A binder for this site on a bacterial tautomerase has two chemical tasks. It must supply hydrogen-bond partners for the exposed backbone of a β-strand, and it must cover the greasy leucines and valines of a neighbouring helix while accommodating the charged residues at the rim. The design here is an 82-residue minibinder. All of its structures and binding outcomes come from computation, not from measurement.

Target sequence: MPIVTIQVTREGSKPGNDSVTAEEKAQLIKGASQLLLDVLNKPLEATFVVIEEVQTENWGWGGLPVEAYRKQLSQK

Starting binder: SSEEAREALERLARAFSEAMKPLPDNSPEAIFLAIRMAAILLKIIKGGEVSEEEAEEALSKMDRSFSVRITDGDFSVTISFS

Computed backbone of the complex, before any changes:
């Protein structure tokens, strides 16, 4: 049984949000499962999807929390 | 052949990079494209002509605040920051 794991910052698709919305989570689960059906011919009932929300201060990039690193890149 | 598979992989990786480039970070479109790419790579790896290492090495670094992983039995593909 395939497992799809999606790690995403809690802001989701819109910077500044406190969390990924329930609607966004439902879209991700449905879309991921359908893609595995379309591409890998895996039935929906065999597919697991796990969404891991990560606070932006817990998402590191370039040795910094991600928002700090994005700010550093914009100043270059 | 394995050479043909490797050439197809390089074309696919380039197309993925170009299609991903205009998409906003964390957008549903970017995440779905990454999942589709991971699924296609997994299919290629299961075909036996390209290793997991070769598939992952063909991918450009992805400057994104998300990652996706597909695990199916003994096979796994991850698309994320390196």
């Amino acid at each position: 049984m395939p497992i799809v794991t999606i790690q995403v910052t809690r802001e989701g698709s819109k910077p500044g949000n406190d969390s990924v919305t329930a609607e966004e989570k439902a879209q991700l689960i449905k879309g991921a499962s359908q893609l595995l059906l379309d591409v890998l011919n895996k039935p929906l009932e065999a597919t697991f999807v796990v969404i891991e929300e990560v606070q932006t201060e817990n998402w590191g990039w370039g040795g910094l929390p991600v928002e700090a690193y994005r700010k550093q890149l914009s100043q270059k | 052949s394995s050479e043909e598979a490797r050439e197809a992989l390089e074309r696919l990786a380039r197309a993925f990079s170009e299609a991903m480039k205009p998409l906003p970070d964390n957008s549903p479109e970017a995440i779905f494209l990454a999942i589709r790419m991971a699924a296609i790579l997994l299919k290629i790896i299961k075909g036996g002509e390209v290793s997991e290492e070769e598939a992952e090495e063909a991918l450009s670094k992805m400057d994104r605040s998300f990652s996706v992983r597909i695990t199916d039995g003994d096979f796994s593909v991850t698309i994320s920051f390196s």

In the starting model, the binder's first strand and the loop before it pair with target I3, T5, Q7 and T9. Its second helix lays I31, F32, I35 and A39 against a nonpolar target surface that includes I6, L28, L35, V39 and L40. At the edges, binder D25 and D72 form salt bridges with target R70 and K42, respectively. Every mutation is in the binder, and each trial is compared with the parent sequence, meaning the best design so far.

Q: For the A39L, R69M, D72E variant, in which direction does predicted binding move?

A: Sharply downward, so the parent sequence stays. In the binder's helix, L39 reaches target L35 and L36 as well as V39 and L40. On its strand, M69 keeps the backbone bond to target T5 and E72 keeps the salt bridge to target K42. However, binder I35 loses target I6, and binder I70 loses target L36. The larger leucine may crowd its neighbours, though no mutation is tested alone.

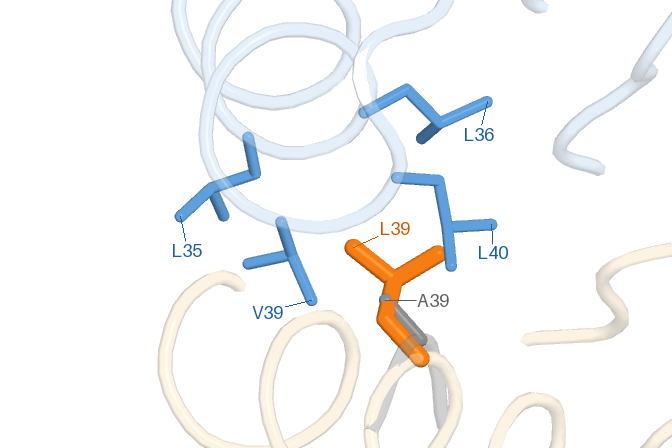
A39L beside target L35, L36, V39 and L40, with the old side chain in gray, the new one in orange and target residues in blue. Throughout, dashed lines are the polar contacts of just the one model drawn; the discussion ignores those that don't recur across predictions.

Q: Statement: F32L, R69I and D72N together would impair recognition of the target. True?

A: True, recognition is predicted to suffer. Binder L32 touches the same target residues as the phenylalanine (L28, G31 and L35), and I69 preserves the backbone bond to target T5. Uncharged N72 gives up the salt bridge and hardly meets target P2 or K42. That is a plausible cost, but the three effects cannot be separated.

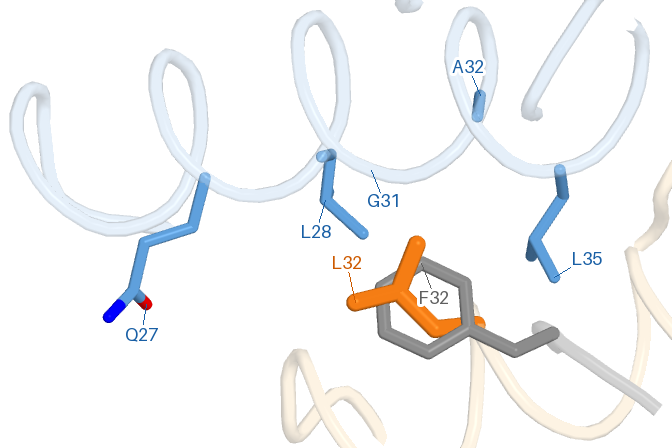
F32L with target Q27, L28, G31, A32 and L35.

Q: Do D25W, D63I and R64E undermine what the parent sequence already does well?

A: Yes, severely, according to the prediction. In the parent's loops, D25 pairs with target R70, D63 rests on target W61 and R64 grazes target W59. The variant cannot be placed on the target with confidence, so its contacts are unknown. Tryptophan cannot form the salt bridge, which may be part of the damage.

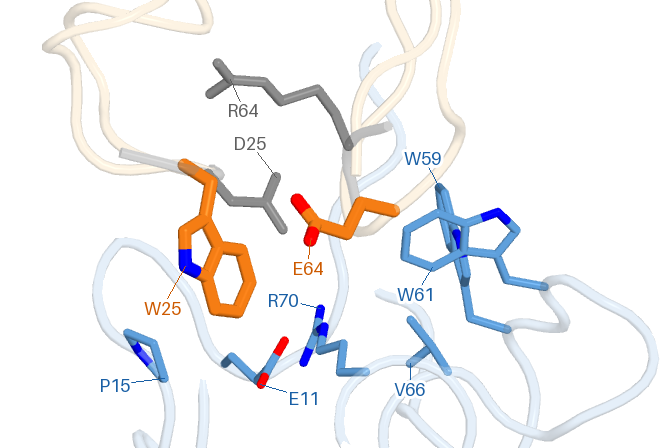
D25W and R64E near target W59, W61 and R70.

Q: Pick the right word for the predicted binding of the P28K, R64I, R69V variant: stronger or weaker?

A: Weaker, by a wide margin. K28, in the binder's helix, gains a hydrogen bond to target Q27, I64 finds no lasting partner, and V69 still pairs with target T5. Meanwhile binder S65 loses its backbone bond to target T9, and binder N26 leaves target V8. Fraying at this end of the strand pairing could outweigh the new bond.

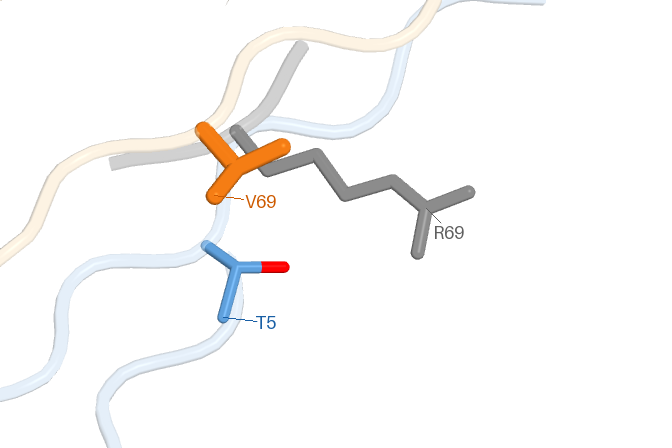
R69V beside target T5.

Q: Does the N26Q, F32E, K43W variant gain or lose affinity compared with the parent sequence?

A: Neither; predicted affinity is about conserved, and the mutations are not kept. Loop residue Q26 hydrogen-bonds to target T9 but lacks the asparagine's contacts with target V8 and G12. E32 only skims the patch that phenylalanine covered, while W43 settles on target L40 and binder P28 on target E24 and Q27. These gains may offset the losses.

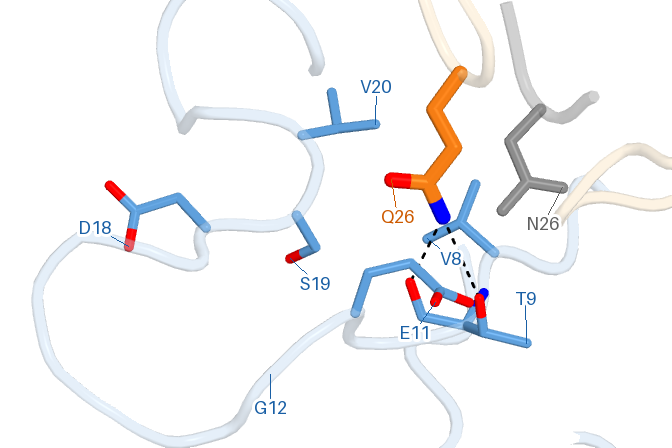
N26Q among target V8, T9, E11 and G12.

Q: For the T71S variant, which way does predicted binding move?

A: There is no clear change, and the parent sequence stands. This strand residue bonds to target I3 through its backbone, which serine does just as threonine did. Binder S65 also picks up a contact with target W59. The threonine's methyl group appears to contribute little.

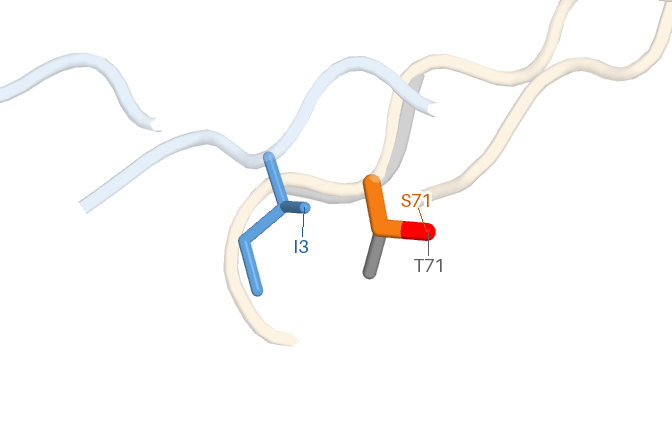
T71S beside target I3.

Q: Statement: I35V, D63N and F81V together would impair recognition of the target. True?

A: True, the predicted impairment is large. One carbon shorter than isoleucine, V35 keeps target A32 and L35 but no longer reaches I6. N63 still rests on target W61, and V81, on the binder's second strand, only brushes target W59. Binder N26 also loses target V8. A gap in the nonpolar core is one possible cause, as is the charge removed at position 63.

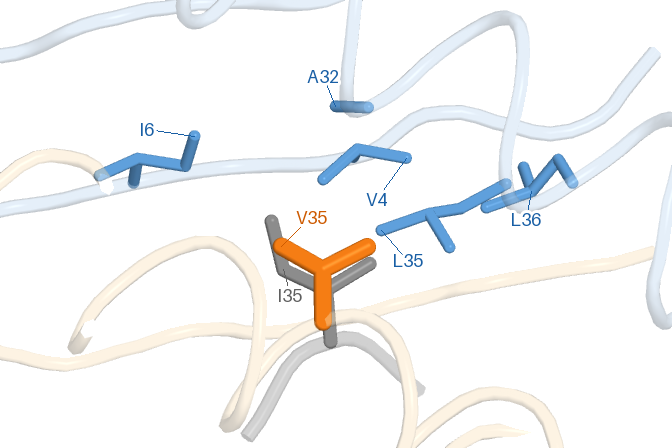
I35V with target V4, I6, A32, L35 and L36.

Q: Does F32A undermine what the parent sequence does well?

A: Yes, predicted binding falls steeply. The phenylalanine spans target L28, G31 and L35, whereas alanine's methyl group scarcely reaches L35. Leaving this patch uncovered is the likely cost. E32 also made little contact, yet it held level, perhaps helped by its companion mutations.

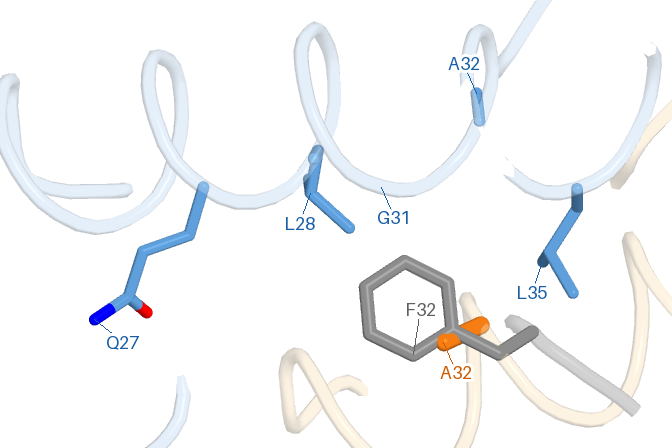
F32A opposite target L28, G31 and L35.

Q: Is predicted binding stronger or weaker with N26T, I31L and F81V?

A: Much weaker. In the parent sequence, N26 hydrogen-bonds to target T9 and G12, I31 fits against target I6 and L28, and F81 has no persistent target contact. The variant yields no reliable bound arrangement. Threonine may be too short for those bonds, or leucine the wrong shape, but neither idea can be checked here.

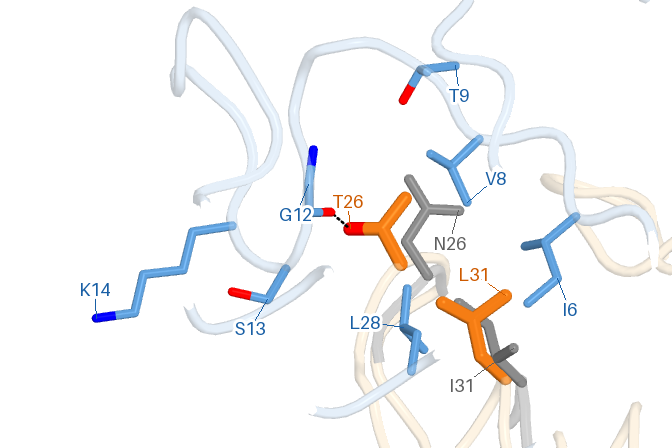
N26T and I31L near target I6, V8, T9, G12 and L28.

Q: Does the N26Q, K43R, R64G variant gain or lose affinity?

A: It gains predicted affinity and becomes the parent sequence, with all three mutations carried forward. Q26 retains the asparagine's contacts with target V8, T9 and G12. Where lysine hardly touched the target, R43 hydrogen-bonds to the backbone of target V39. G64 replaces an arginine that did little at the interface, although binder D63 loses target W61 and binder S65 loses its bond to target R70. The new arginine bond and a more pliable loop could both help, and the credit cannot be divided.

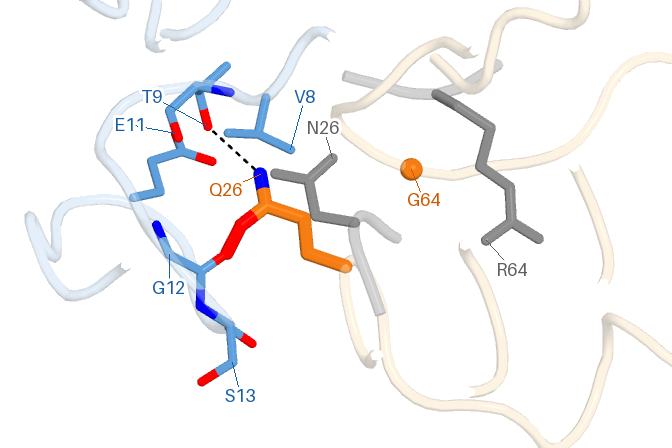
N26Q and R64G, with target V8, T9, E11, G12 and S13.

Q: For the D63S variant, in which direction does predicted binding move?

A: Steeply downward. In the new parent sequence, D63 has no stable target contact, while S63 rests on target W61. Elsewhere, binder S65 gains a bond to target R70 and binder V68 meets target I6, but binder I35 loses target V4 and binder S67 loses a hydrogen bond to target Q7. These exchanges do not explain so large a drop. The aspartate may help shape the binder's own loop.

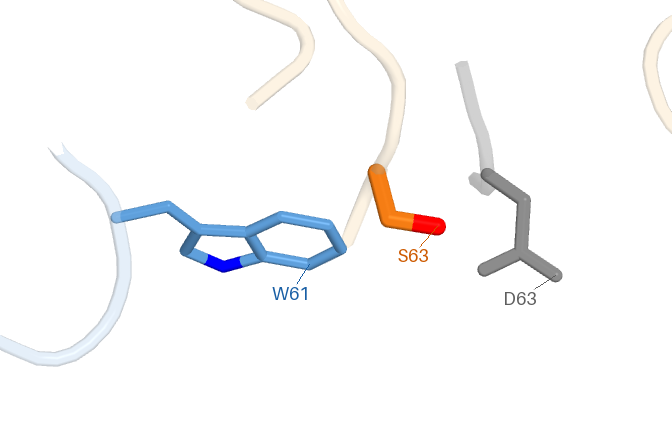
D63S beside target W61.

Q: Statement: P28V, D63S and S67T together would impair recognition of the target. True?

A: True, predicted recognition declines. Each mutation adds contact: V28 with target E24 and L28, S63 with target W61, and T67 with target W59 while keeping its bonds to Q7. Binder I35 again loses target V4. D63S is harmful alone, so it may account for the decline despite the extra contacts.

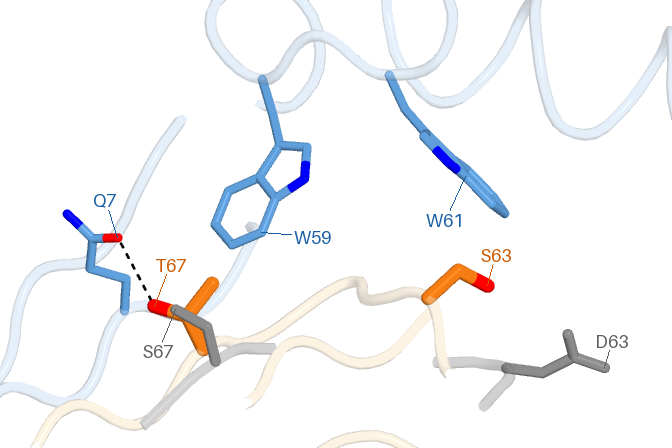
S67T and D63S with target Q7, W59 and W61.

Q: Do I40E, E52Q and D63S undermine the parent sequence's hold on the target?

A: Yes, heavily, in the model. E40, in the binder's second helix, presses a charged side chain against nonpolar target V39, which isoleucine only grazed, and binder R43 loses its bond to that residue's backbone. Position 52, in the third helix, stays clear of the target, and S63 again meets target W61. D63S could be enough to cause this result, so the glutamate's share is uncertain.

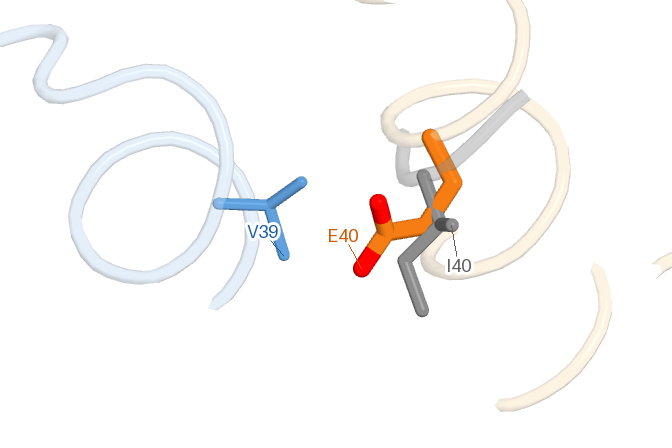
I40E beside target V39.

Q: Pick the word for the F32Y variant's predicted binding: stronger or weaker?

A: Weaker. Tyrosine keeps the ring's contacts with target L28, G31 and L35 and adds a hydrogen bond to the backbone of target Q27. Binder S65 gains a bond to target R70, but the I35 contact with target V4 and one S67 bond to target Q7 disappear. Accommodating the hydroxyl may shift the binder enough to cancel its benefit.

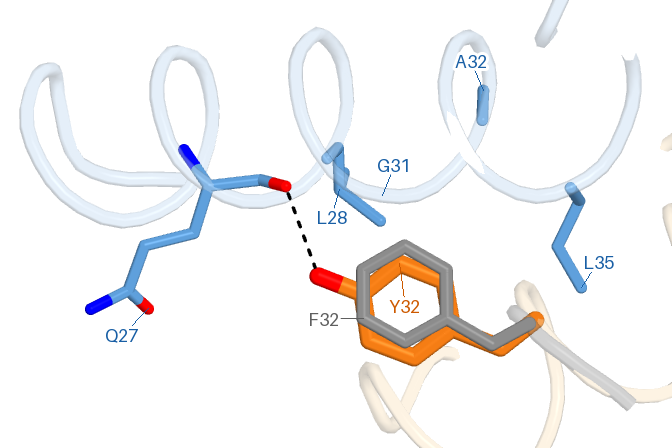
F32Y with target Q27, L28, G31 and L35.

Q: Does the A39L, V68I, S82R variant gain or lose affinity?

A: It loses predicted affinity. L39 again extends to target L35 and L36, strand residue I68 reaches target I6, and R82 rests on target W61 as the terminal serine did. Binder I35 loses target V4, and S67 loses a bond to target Q7. Binder I70 loses target L36, as it did in the earlier A39L variant, which suggests that leucine displaces an existing contact.

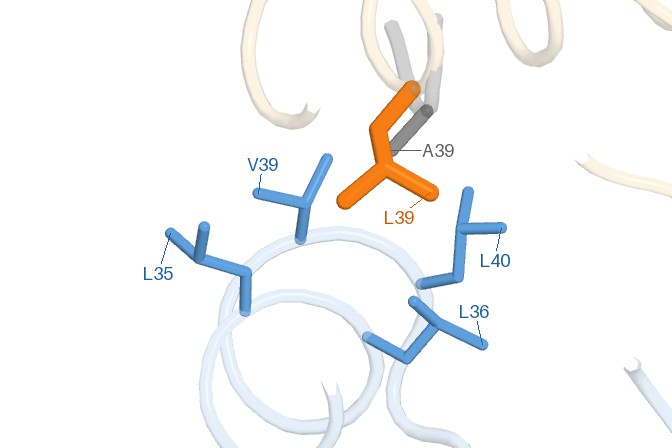
A39L against target L35, L36, V39 and L40.

Q: For S67T alone, which way does predicted binding move?

A: Downward. Threonine keeps both the backbone pairing and the additional hydrogen bond with target Q7, and it also touches target W59. Binder I35, however, loses target V4. The branched side chain may nudge the strand out of its best fit, though the contacts offer little explanation.

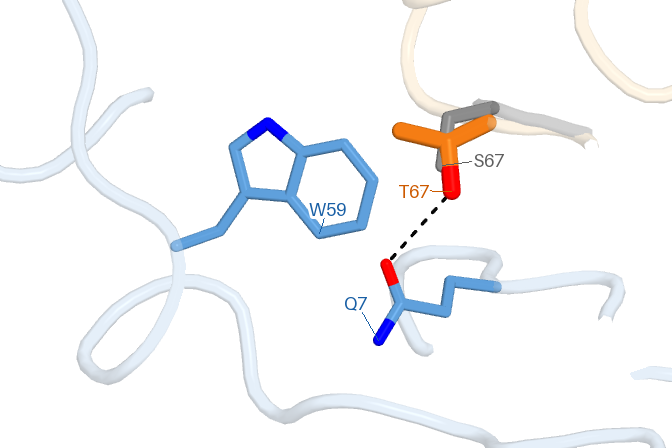
S67T with target Q7 and W59.

Q: Statement: F32L alone would impair recognition of the target. True?

A: Not true; predicted recognition improves, and L32 joins the parent sequence. Leucine covers target L28, G31 and L35 just as phenylalanine did. Binder P28 now meets target E24, and binder S65 touches target E11 and bonds to R70, although S67 gives up one bond to target Q7. A smaller nonpolar side chain may let the helix seat better. The earlier loss with F32L therefore probably reflects R69I, D72N or the different parent.

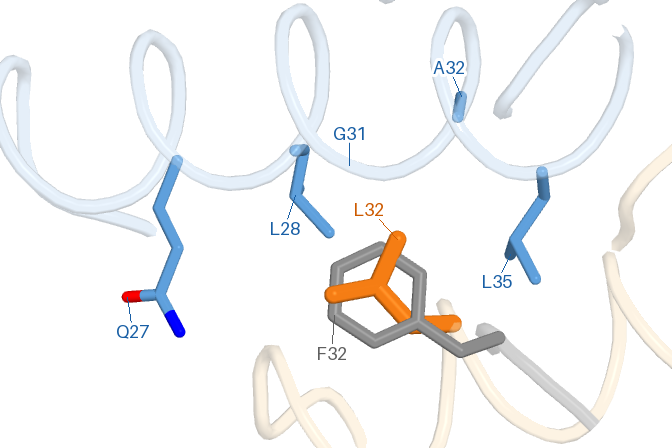
F32L facing target L28, G31 and L35.

Q: Do I40E, E49I and S67T undermine what the parent sequence does well?

A: Yes, predicted binding deteriorates. E40 again lies against target V39, and again binder R43 loses its backbone partner there, perhaps because the glutamate draws the arginine away. Loop position 49 stays off the target. T67 keeps its backbone bond to target Q7 but lacks the W59 contact that serine makes in this parent. S67T was already unfavorable alone, so blame may be shared.

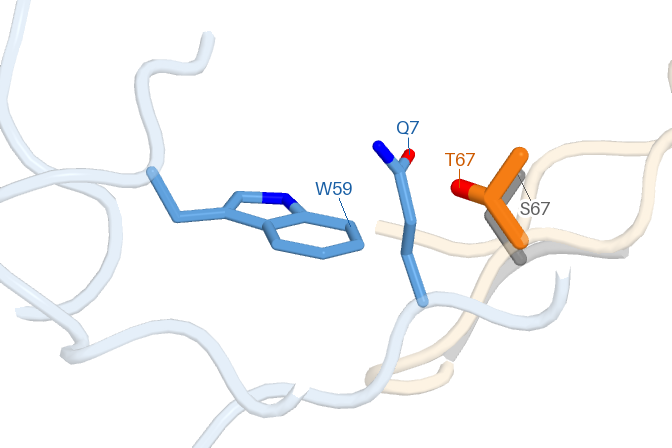
S67T near target Q7 and W59.

Q: Is the D72Y variant's predicted binding stronger or weaker?

A: Far weaker. Tyrosine lies against target P2 and K42 and hydrogen-bonds to the lysine, but it cannot make the aspartate's salt bridge. Binder V68 gains target I6, while binder S65 loses some contact with target E11. A neutral ring seems a poor substitute for a compact negative charge. The E72 variant kept the bridge and still lost, so size may matter too, although it carried two other mutations.

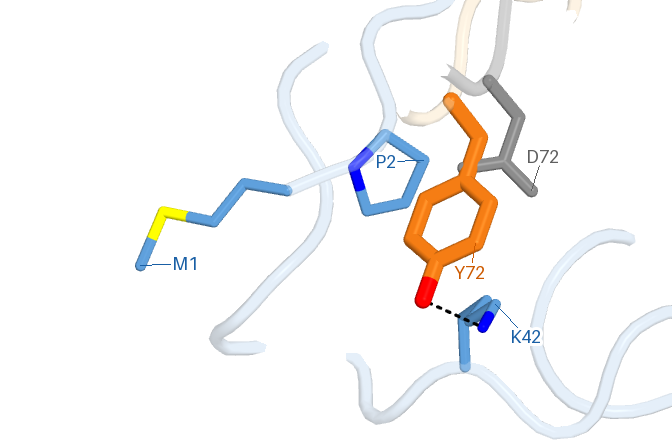
D72Y with target M1, P2 and K42.

The best design overall carries N26Q, F32L, K43R and R64G. It is predicted to bind far better than the starting binder, and its interface is modelled with confidence.

Final binder: SSEEAREALERLARAFSEAMKPLPDQSPEAILLAIRMAAILLRIIKGGEVSEEEAEEALSKMDGSFSVRITDGDFSVTISFS

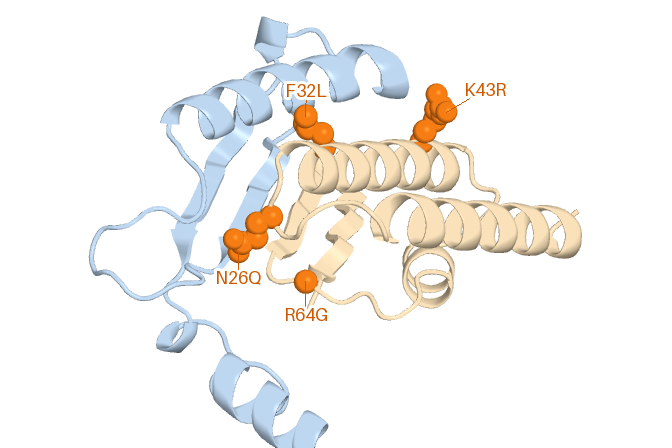
The whole final complex, with the target in pale blue, the binder in pale orange and the side chains that differ from the start as orange spheres.

The predictions favor a binder that pairs its backbone, at positions 65, 67, 69 and 71, with target T9, Q7, T5 and I3. Serine suits position 67 better than threonine, while either serves at 71. Every replacement of binder R69 lost, but always alongside other mutations.

Against the target's nonpolar surface, the predictions favor a close fit over added bulk. Binder I31 and I35 cover target I6 and nearby helix residues, and a small A39 sits on target V39 and L40. At binder position 32, leucine does best, ahead of phenylalanine, with tyrosine worse and alanine much worse.

At the rim, the favored design has D72 paired with target K42, Q26 bonded to target T9, R43 bonded to the backbone of target V39, and glycine at 64, the last three supported only as a group. Binder D63 is worth keeping even without a steady target contact. The clearest mutations to avoid are F32A, F32Y, D63S, S67T and D72Y, with A39L and I40E suspect from combinations. Several of these add a contact and still lower predicted binding, so each new contact must be weighed against what it disturbs.